Student: What are the target and the starting binder?

The target, DNA-damage-inducible protein I from Enterobacterales: MLYVEVTIDKKKELPKGALSALAVEFNKRLQSKFPDIEATIRMAGIDKLSVRNGTADDKDVIEQILQETWESADDWFF

The starting design, an 87-residue minibinder: GEEEEEEIKEEIRKLFILAIGAKTKEEVDKYLDKLYEKYKLSSGSLIEYIEIFREIAKEEGEYNEEVEKFIQKLIIKLAYLLFKFSQ

Predicted complex (target, then binder):
Amino acid sequence: MLYVEVTIDKKKELPKGALSALAVEFNKRLQSKFPDIEATIRMAGIDKLSVRNGTADDKDVIEQILQETWESADDWFF
Amino acid sequence: GEEEEEEIKEEIRKLFILAIGAKTKEEVDKYLDKLYEKYKLSSGSLIEYIEIFREIAKEEGEYNEEVEKFIQKLIIKLAYLLFKFSQ
């Protein structure tokens, strides 16, 4: 099982609902590529992407999916 | 300094004008990339500049639901730029 954690610096004060919407869309896209993966997104004191039980190649793919998901906010955040 | 602060405010004013008139996501993204590269803005500073952005819209009498939604999309894009450059 791949385990992904994304922390977002809480000083950014994301719009209401944006964090949960991002998490839903990110998990949806991750699961289309990795059938056994679990991702959490939470506010914390630092911006960080962490991947457990994956390879460096897995982390690169996950980073790309995160970028594409986040940059396509028009598709999932209204 | 005061000079740097005035320069940043002018760039935020330009972003506001671009955001109101922007036809595409790419136009907004290009300007955000320039702001980050030029000023190495922290997430705290960006939020303050977005609040200035909102206040300018209110002062100009152009603040409405569409403008607020666009501002929220800009915040999300800026948050990603800061995330990306902190890695």

Where do they meet?

Tutor: Mostly along the binder's fourth helix. Its Ile76 lies against target Pro15, Ala18 and Phe77, while its Phe83 sits among target Val6, Asp47, Lys48, Leu49, Leu66 and Trp70. Charged target residues, including Lys12 and Asp74, border these hydrophobic patches. Every structure here, and every verdict on binding, comes from computation rather than experiment.

Student: The first trial changes binder Ser43 to Asn, in a loop touching target Lys12. What happens?

Tutor: Predicted binding is essentially unchanged. Asn43 hydrogen-bonds to target Asp9 and Lys12, but binder Ala79 loses its backbone hydrogen bond to Lys12, so gain and loss may cancel. The starting design remains the current lead.

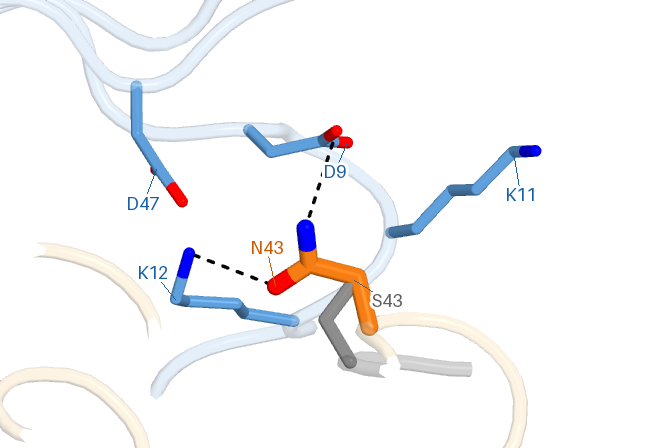
Ser43 to Asn near target Asp9, Lys11 and Lys12, with the old side chain gray, the new one orange and target residues blue. Only one of the repeated predictions is pictured each time, with dashes for its possible hydrogen bonds; some don't hold up in repeat predictions, and the text doesn't count them.

Student: What about Gln72 to Ile, Tyr80 to Arg and Phe83 to Leu? Gln72 touches target Pro15, Tyr80 covers target Gln67, Trp70 and Glu71, and Phe83 occupies the patch around Leu49.

Tutor: This is expected to be a much weaker binder, and it is set aside. No reliable bound arrangement emerges. Removing two aromatic rings may cost too much hydrophobic contact, but no single substitution can be blamed.

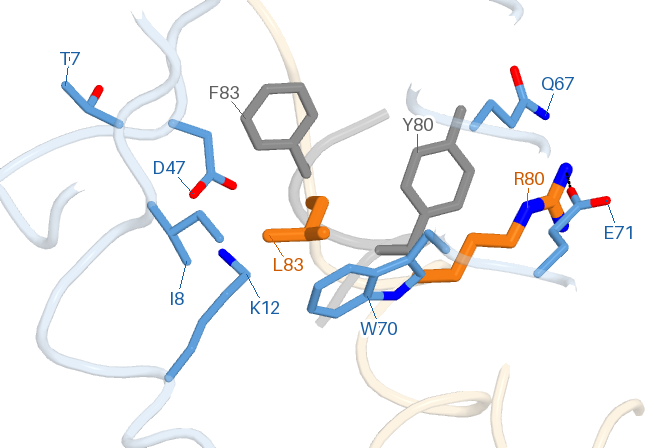
Phe83 to Leu and Tyr80 to Arg, with target Ile8, Asp47, Gln67, Trp70 and Glu71.

Student: Next come Asp33 to Arg, Ser43 to Asn and Tyr80 to Gly. Asp33 has no lasting target contact, Ser43 touches Lys12, and Tyr80 lies over the Trp70 helix.

Tutor: Together they are predicted to boost binding, and all three enter the current lead. Arg33 and Asn43 make no persistent contact, and Gly80 only grazes Trp70. Binder Ile76 now also reaches target Ala73 and Trp76, and Gln72 reaches Phe77, although Lys73 loses its salt bridge to target Asp74. Removing the bulky tyrosine may let the helix settle closer, but that substitution isn't tested alone.

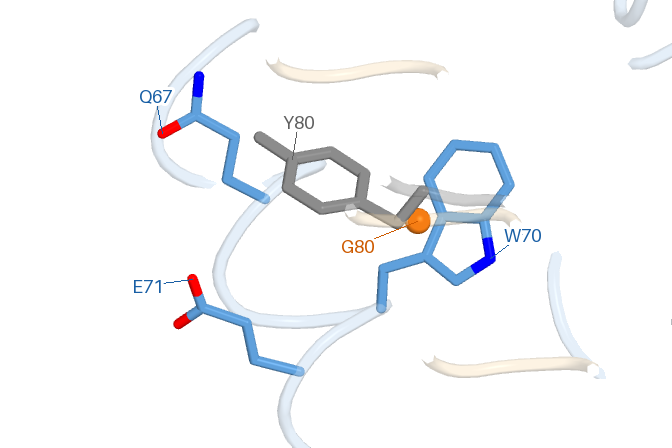
Tyr80 to Gly beside target Gln67, Trp70 and Glu71.

Student: Binder Lys69, in the fourth helix, rests against target Phe78. What does Lys69 to Val do?

Tutor: Expected binding stays about level, so Lys69 remains. Valine is hydrophobic but short, and it only brushes the ring. Binder Lys73 regains its salt bridge to Asp74, perhaps offsetting the thinner contact.

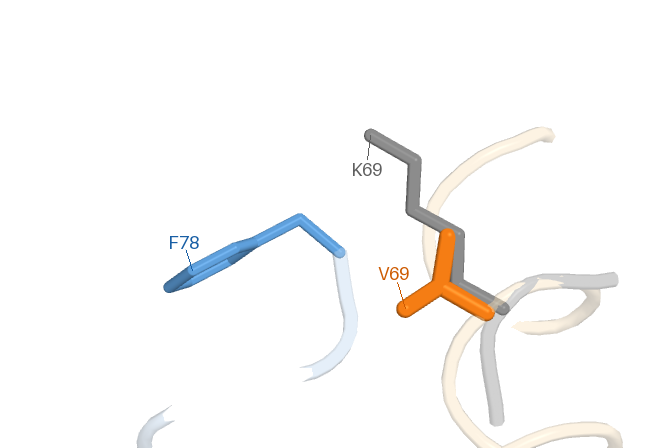
Lys69 to Val next to target Phe78.

Student: And Lys77 to Ser? That binder lysine forms a salt bridge with target Asp74.

Tutor: It is predicted to diminish binding sharply and isn't kept. Ser77 holds no target contact, and binder Gln72 and Ile76 lose touch with Phe77 and Ala73, respectively. Lys73 pairs with Asp74 instead, apparently without compensating. Since this substitution comes alone, a long, positive side chain at 77 seems important.

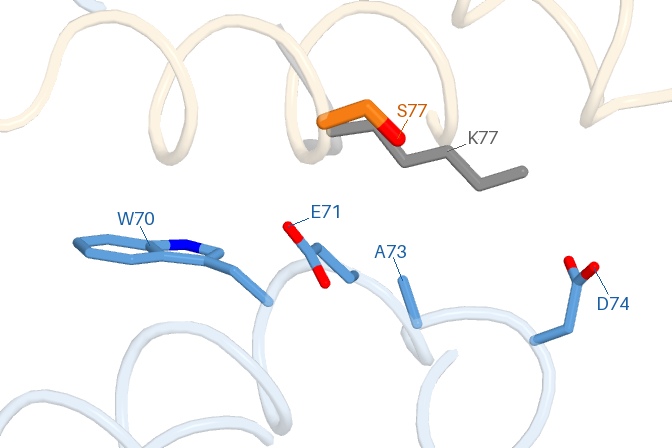
Lys77 to Ser facing target Trp70, Glu71, Ala73 and Asp74.

Student: Another trial combines Lys25 to Arg, Ala79 to Gly and Gln87 to Glu. Lys25 has no regular partner, Ala79 touches target Trp70, and Gln87 hydrogen-bonds to the backbone of target Asp47 and Leu49.

Tutor: The result is expected to be a weaker binder, so the current lead stands. Arg25 reaches Asp74, but Gly79 scarcely meets Trp70, and Glu87 gives up the hydrogen bonds for a faint contact with target Lys59. Glutamate lacks glutamine's amide donor, and glycine removes a methyl group and tends to loosen helices. Either could contribute.

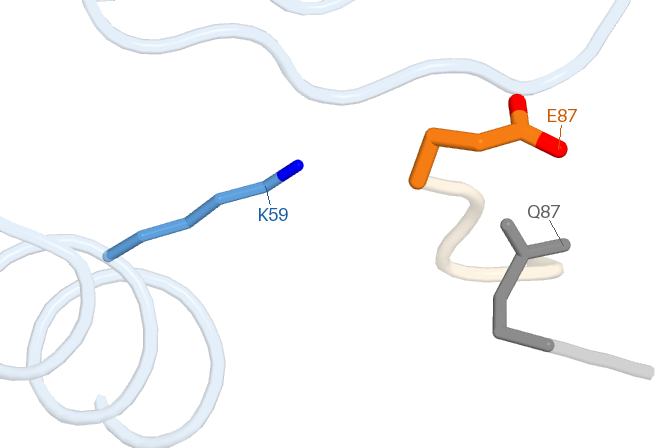
Gln87 to Glu near target Lys59, with the old binder superimposed on the new pose.

Student: How about Tyr39 to Trp, Ser45 to Asp and Phe83 to Lys? Tyr39 has no stable target contact, Ser45 skims target Lys11, and Phe83 nestles among Val6, Leu49 and Leu66.

Tutor: This set is predicted to diminish binding greatly and is dropped. The complex cannot be modelled with confidence. Putting a charge into a hydrophobic pocket is the plausible culprit, though the other substitutions may share responsibility.

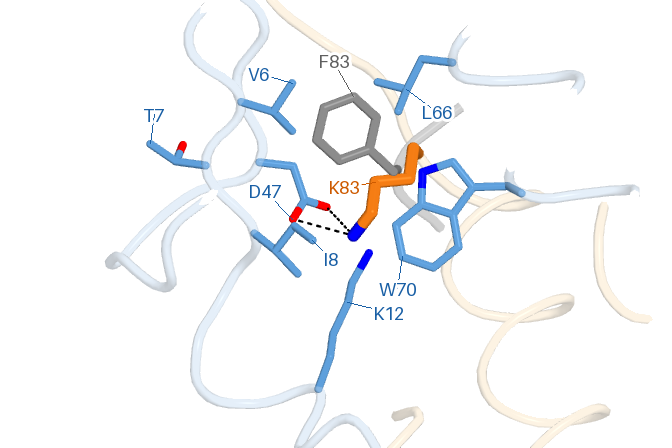
Phe83 to Lys among target Val6, Ile8, Asp47, Leu66 and Trp70.

Student: Then there are Gln72 to Phe, Lys84 to His and Gln87 to Lys. Gln72 touches target Pro15 and Phe77, Lys84 touches Gln67, and Gln87 bonds to the target backbone.

Tutor: Expect a far weaker binder, which doesn't replace the current lead. Phe72 keeps the same partners, but Lys87 loses its hold on the target. His84 makes a backbone hydrogen bond with Asp47, and binder Phe85 now meets Leu49, Glu63 and Leu66. That suggests the end of the helix has shifted, possibly because the Gln87 anchor is gone.

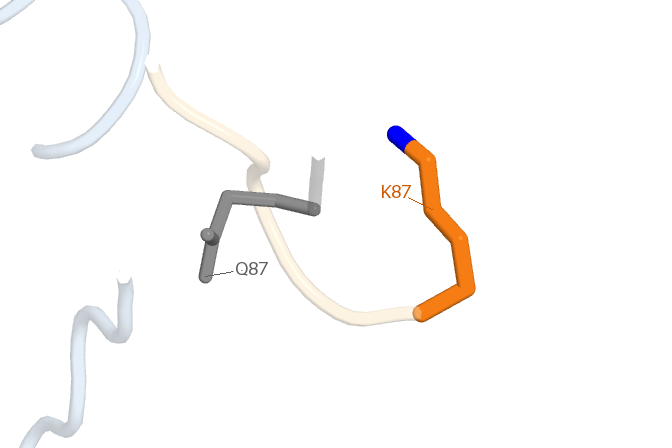
Gln87 to Lys, with the old binder overlaid on the new pose and no target residue near enough to draw.

Student: What if Gln72 to Phe comes with Leu46 to Glu and Ser86 to Arg? Gln72 lies by Pro15 and Phe77, Leu46 leans on target Lys12, and Ser86 hardly reaches target Asp47.

Tutor: That combination is predicted to diminish binding and isn't carried forward. Phe72 gains no partners, and Glu46 touches Lys12 without forming a salt bridge. Arg86 does bridge to target Asp9 and Asp47, but it also sits near the positive Lys12, which loses contact with binder Leu82. Repulsion may outweigh the new pairings among these mixed charges.

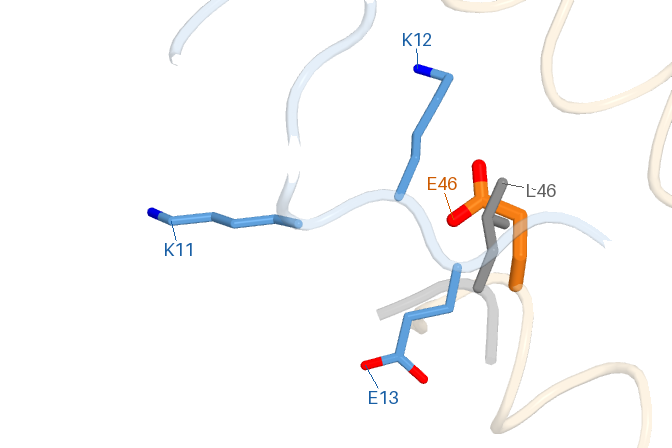
Leu46 to Glu beside target Lys11, Lys12 and Glu13.

Student: Binder Lys73 lies against target Asp74 and Phe77. How does Lys73 to Arg fare?

Tutor: It is predicted to boost binding and joins the current lead. Arg73 keeps both contacts and adds a hydrogen bond to the backbone of Phe77, while binder Lys77 gains contact with target Glu71. Arginine's longer reach and multiple donors probably suit this acidic edge.

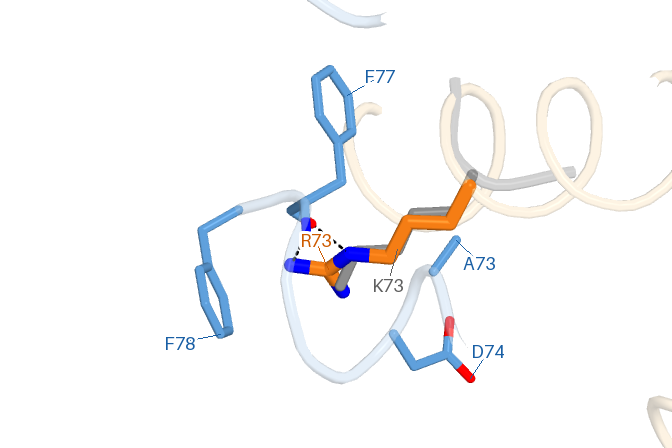
Lys73 to Arg near target Ala73, Asp74, Phe77 and Phe78.

Student: Now take Asp29 to Asn, Ile47 to Pro and Ile50 to Met. Asp29 has no consistent target contact, while in the third helix Ile47 touches target Glu13 and Ile50 touches Pro15.

Tutor: This is expected to be a stronger binder, and the current lead takes all three. Asn29 still has no partner, Pro47 stays against Glu13, and Met50 meets Pro15 only lightly here. The contacts don't explain the gain.

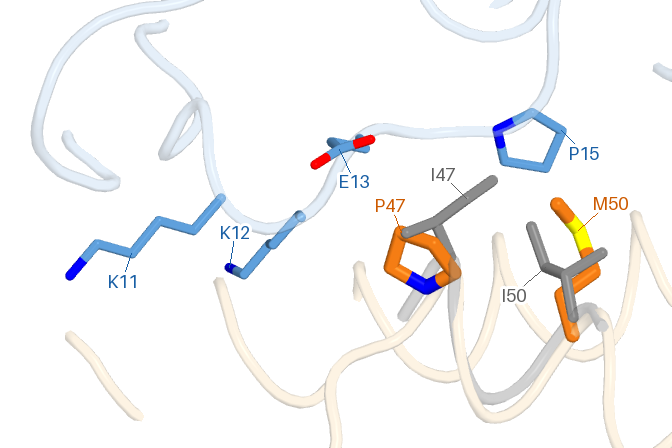
Ile47 to Pro and Ile50 to Met along target Lys11, Lys12, Glu13 and Pro15.

Student: What of Lys69 to Phe, Ile76 to Val and Gly80 to Met? Lys69 touches target Phe78, Ile76 fills the hollow lined by Pro15, Ala18, Trp70, Ala73, Trp76 and Phe77, and Gly80 sits just off Trp70.

Tutor: They are predicted to diminish binding substantially, and none is retained. Phe69 still touches Phe78, but the shorter Val76 no longer reaches Ala18 or Trp76, and Met80 puts bulk against Gln67 and Trp70. An underfilled hollow and a helix propped away from the target are both plausible, but they can't be separated here.

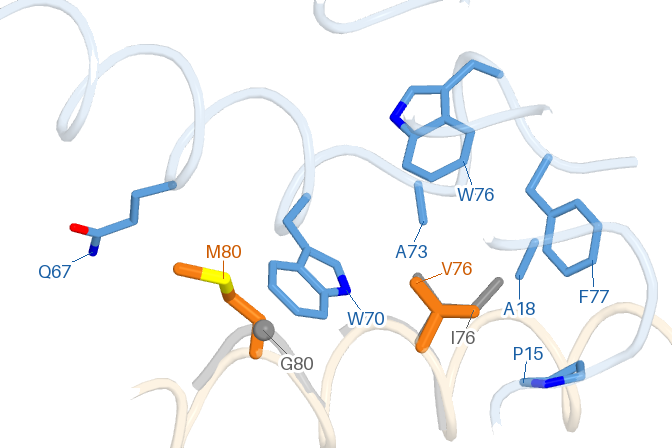
Ile76 to Val and Gly80 to Met, with target Pro15, Ala18, Gln67, Trp70, Trp76 and Phe77.

Student: Consider Leu46 to His, Ile75 to Met and Phe83 to Trp. Leu46 contacts target Lys12, Ile75 contacts Pro15, and Phe83 fills its pocket, which now includes Ile8.

Tutor: The variant is expected to be a weaker binder, leaving the current lead in place. Trp83 keeps the pocket contacts and adds a hydrogen bond to the backbone of target Thr7. However, His46 leaves Lys12, Met75 moves from Pro15 to Glu13, and binder Gln87 loses its bond to Leu49. Those losses may matter more, so tryptophan itself isn't ruled out.

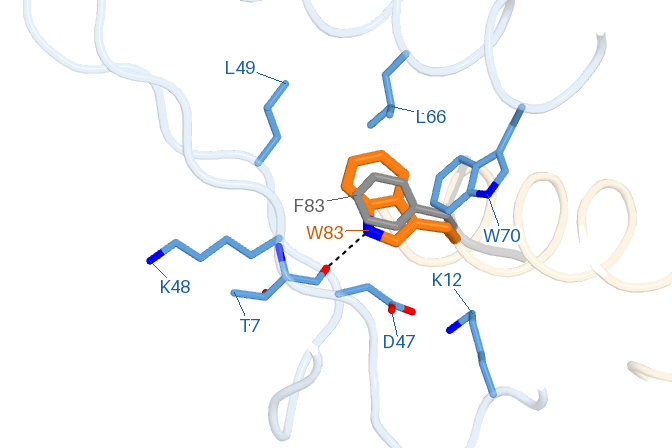
Phe83 to Trp among target Thr7, Asp47, Lys48, Leu49, Leu66 and Trp70.

Student: Binder Lys84 touches target Gln67. What follows from Lys84 to Gln?

Tutor: There is little difference in predicted binding, and Lys84 stays. Gln84 keeps the contact and adds a hydrogen bond to Gln67. Such a bond may gain little when water can already satisfy both amides.

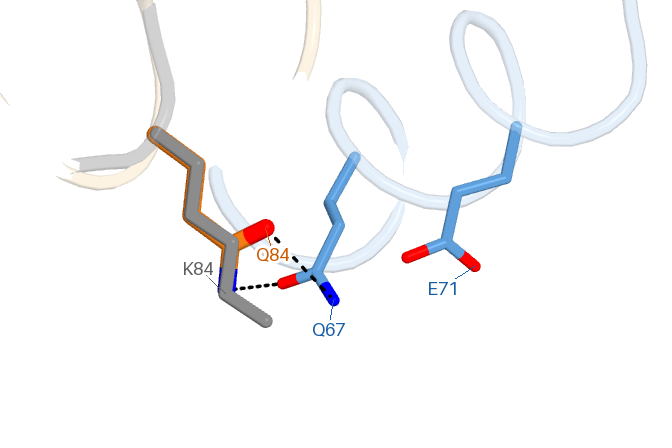
Lys84 to Gln beside target Gln67 and Glu71.

Student: And Arg73 to Asp? The arginine touches target Asp74 and Phe77 and hydrogen-bonds to the Phe77 backbone.

Tutor: Reversing the charge is predicted to diminish binding, so Arg73 is retained. Asp73 loses Phe77 altogether and touches only Asp74, another negative residue. Both length and positive charge probably help here, consistent with aspartate trailing arginine and lysine falling short of it too.

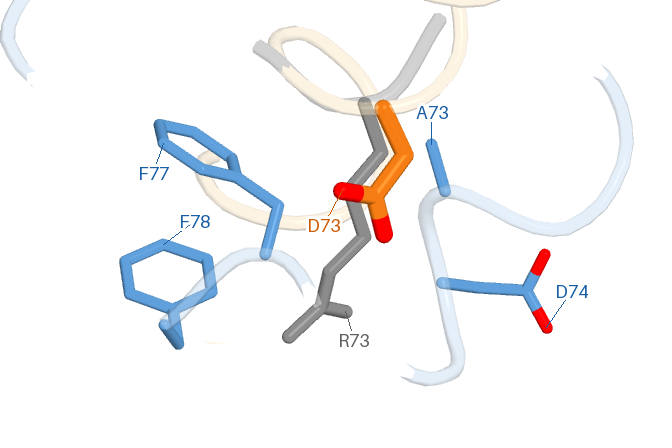
Arg73 to Asp near target Ala73, Asp74, Phe77 and Phe78.

Student: What about Lys69 to Leu, where the lysine rests on target Phe78?

Tutor: This one is expected to be a stronger binder and becomes the current lead. Leu69 contacts both Phe77 and Phe78, and binder Arg73 adds a hydrogen bond to the backbone of Asp74. Leucine seems to span the two rings, whereas valine falls short. Phenylalanine reaches only Phe78, though its companion substitutions cloud that comparison.

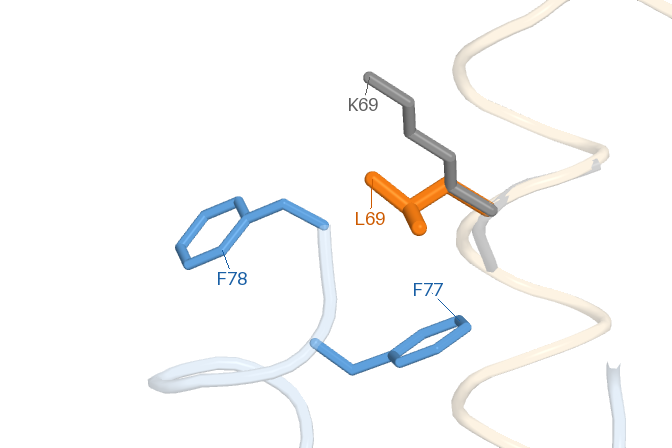
Lys69 to Leu against target Phe77 and Phe78.

Student: Which design comes out best overall?

Tutor: That one, which is expected to be a much stronger binder than the start and has a confidently modelled interface. It carries Asp29 to Asn, Asp33 to Arg, Ser43 to Asn, Ile47 to Pro, Ile50 to Met, Lys69 to Leu, Lys73 to Arg and Tyr80 to Gly.

Its sequence is: GEEEEEEIKEEIRKLFILAIGAKTKEEVNKYLRKLYEKYKLSNGSLPEYMEIFREIAKEEGEYNEEVELFIQRLIIKLAGLLFKFSQ

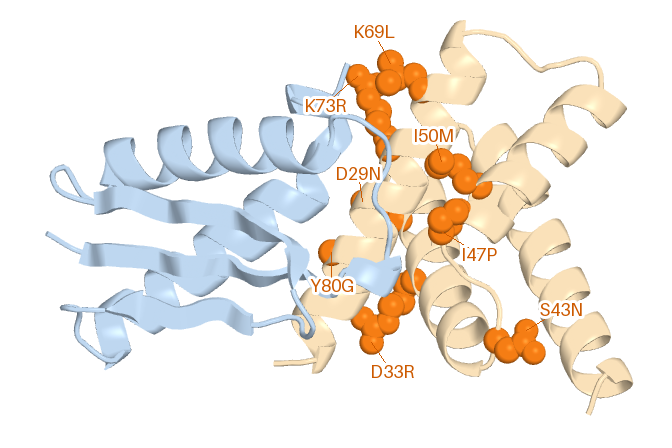
The whole final complex, with the target pale blue, the binder pale orange and side chains that differ from the start as orange spheres.

Student: So what does this target want from a binder?

Tutor: The predictions favor a helix with hydrophobic anchors and a positive flank. Single substitutions give the clearest support to binder Leu69 against target Phe77 and Phe78, Arg73 bonding to the target backbone, and Lys77 pairing with Asp74. Combined trials suggest, less firmly, keeping Ile76 in the hollow by Trp76, Phe83 in the pocket by Leu49, a small residue at 80, Leu46 against Lys12, and Gln87 bonded to the backbone of Asp47 and Leu49.

They argue against an acid at 73, a short polar residue at 77 and, more tentatively, a smaller anchor at 76 or 83, a charge at 83 or 87, or a positive group close to target Lys12. Extra hydrogen bonds from 43 or 84 bring no predicted gain by themselves.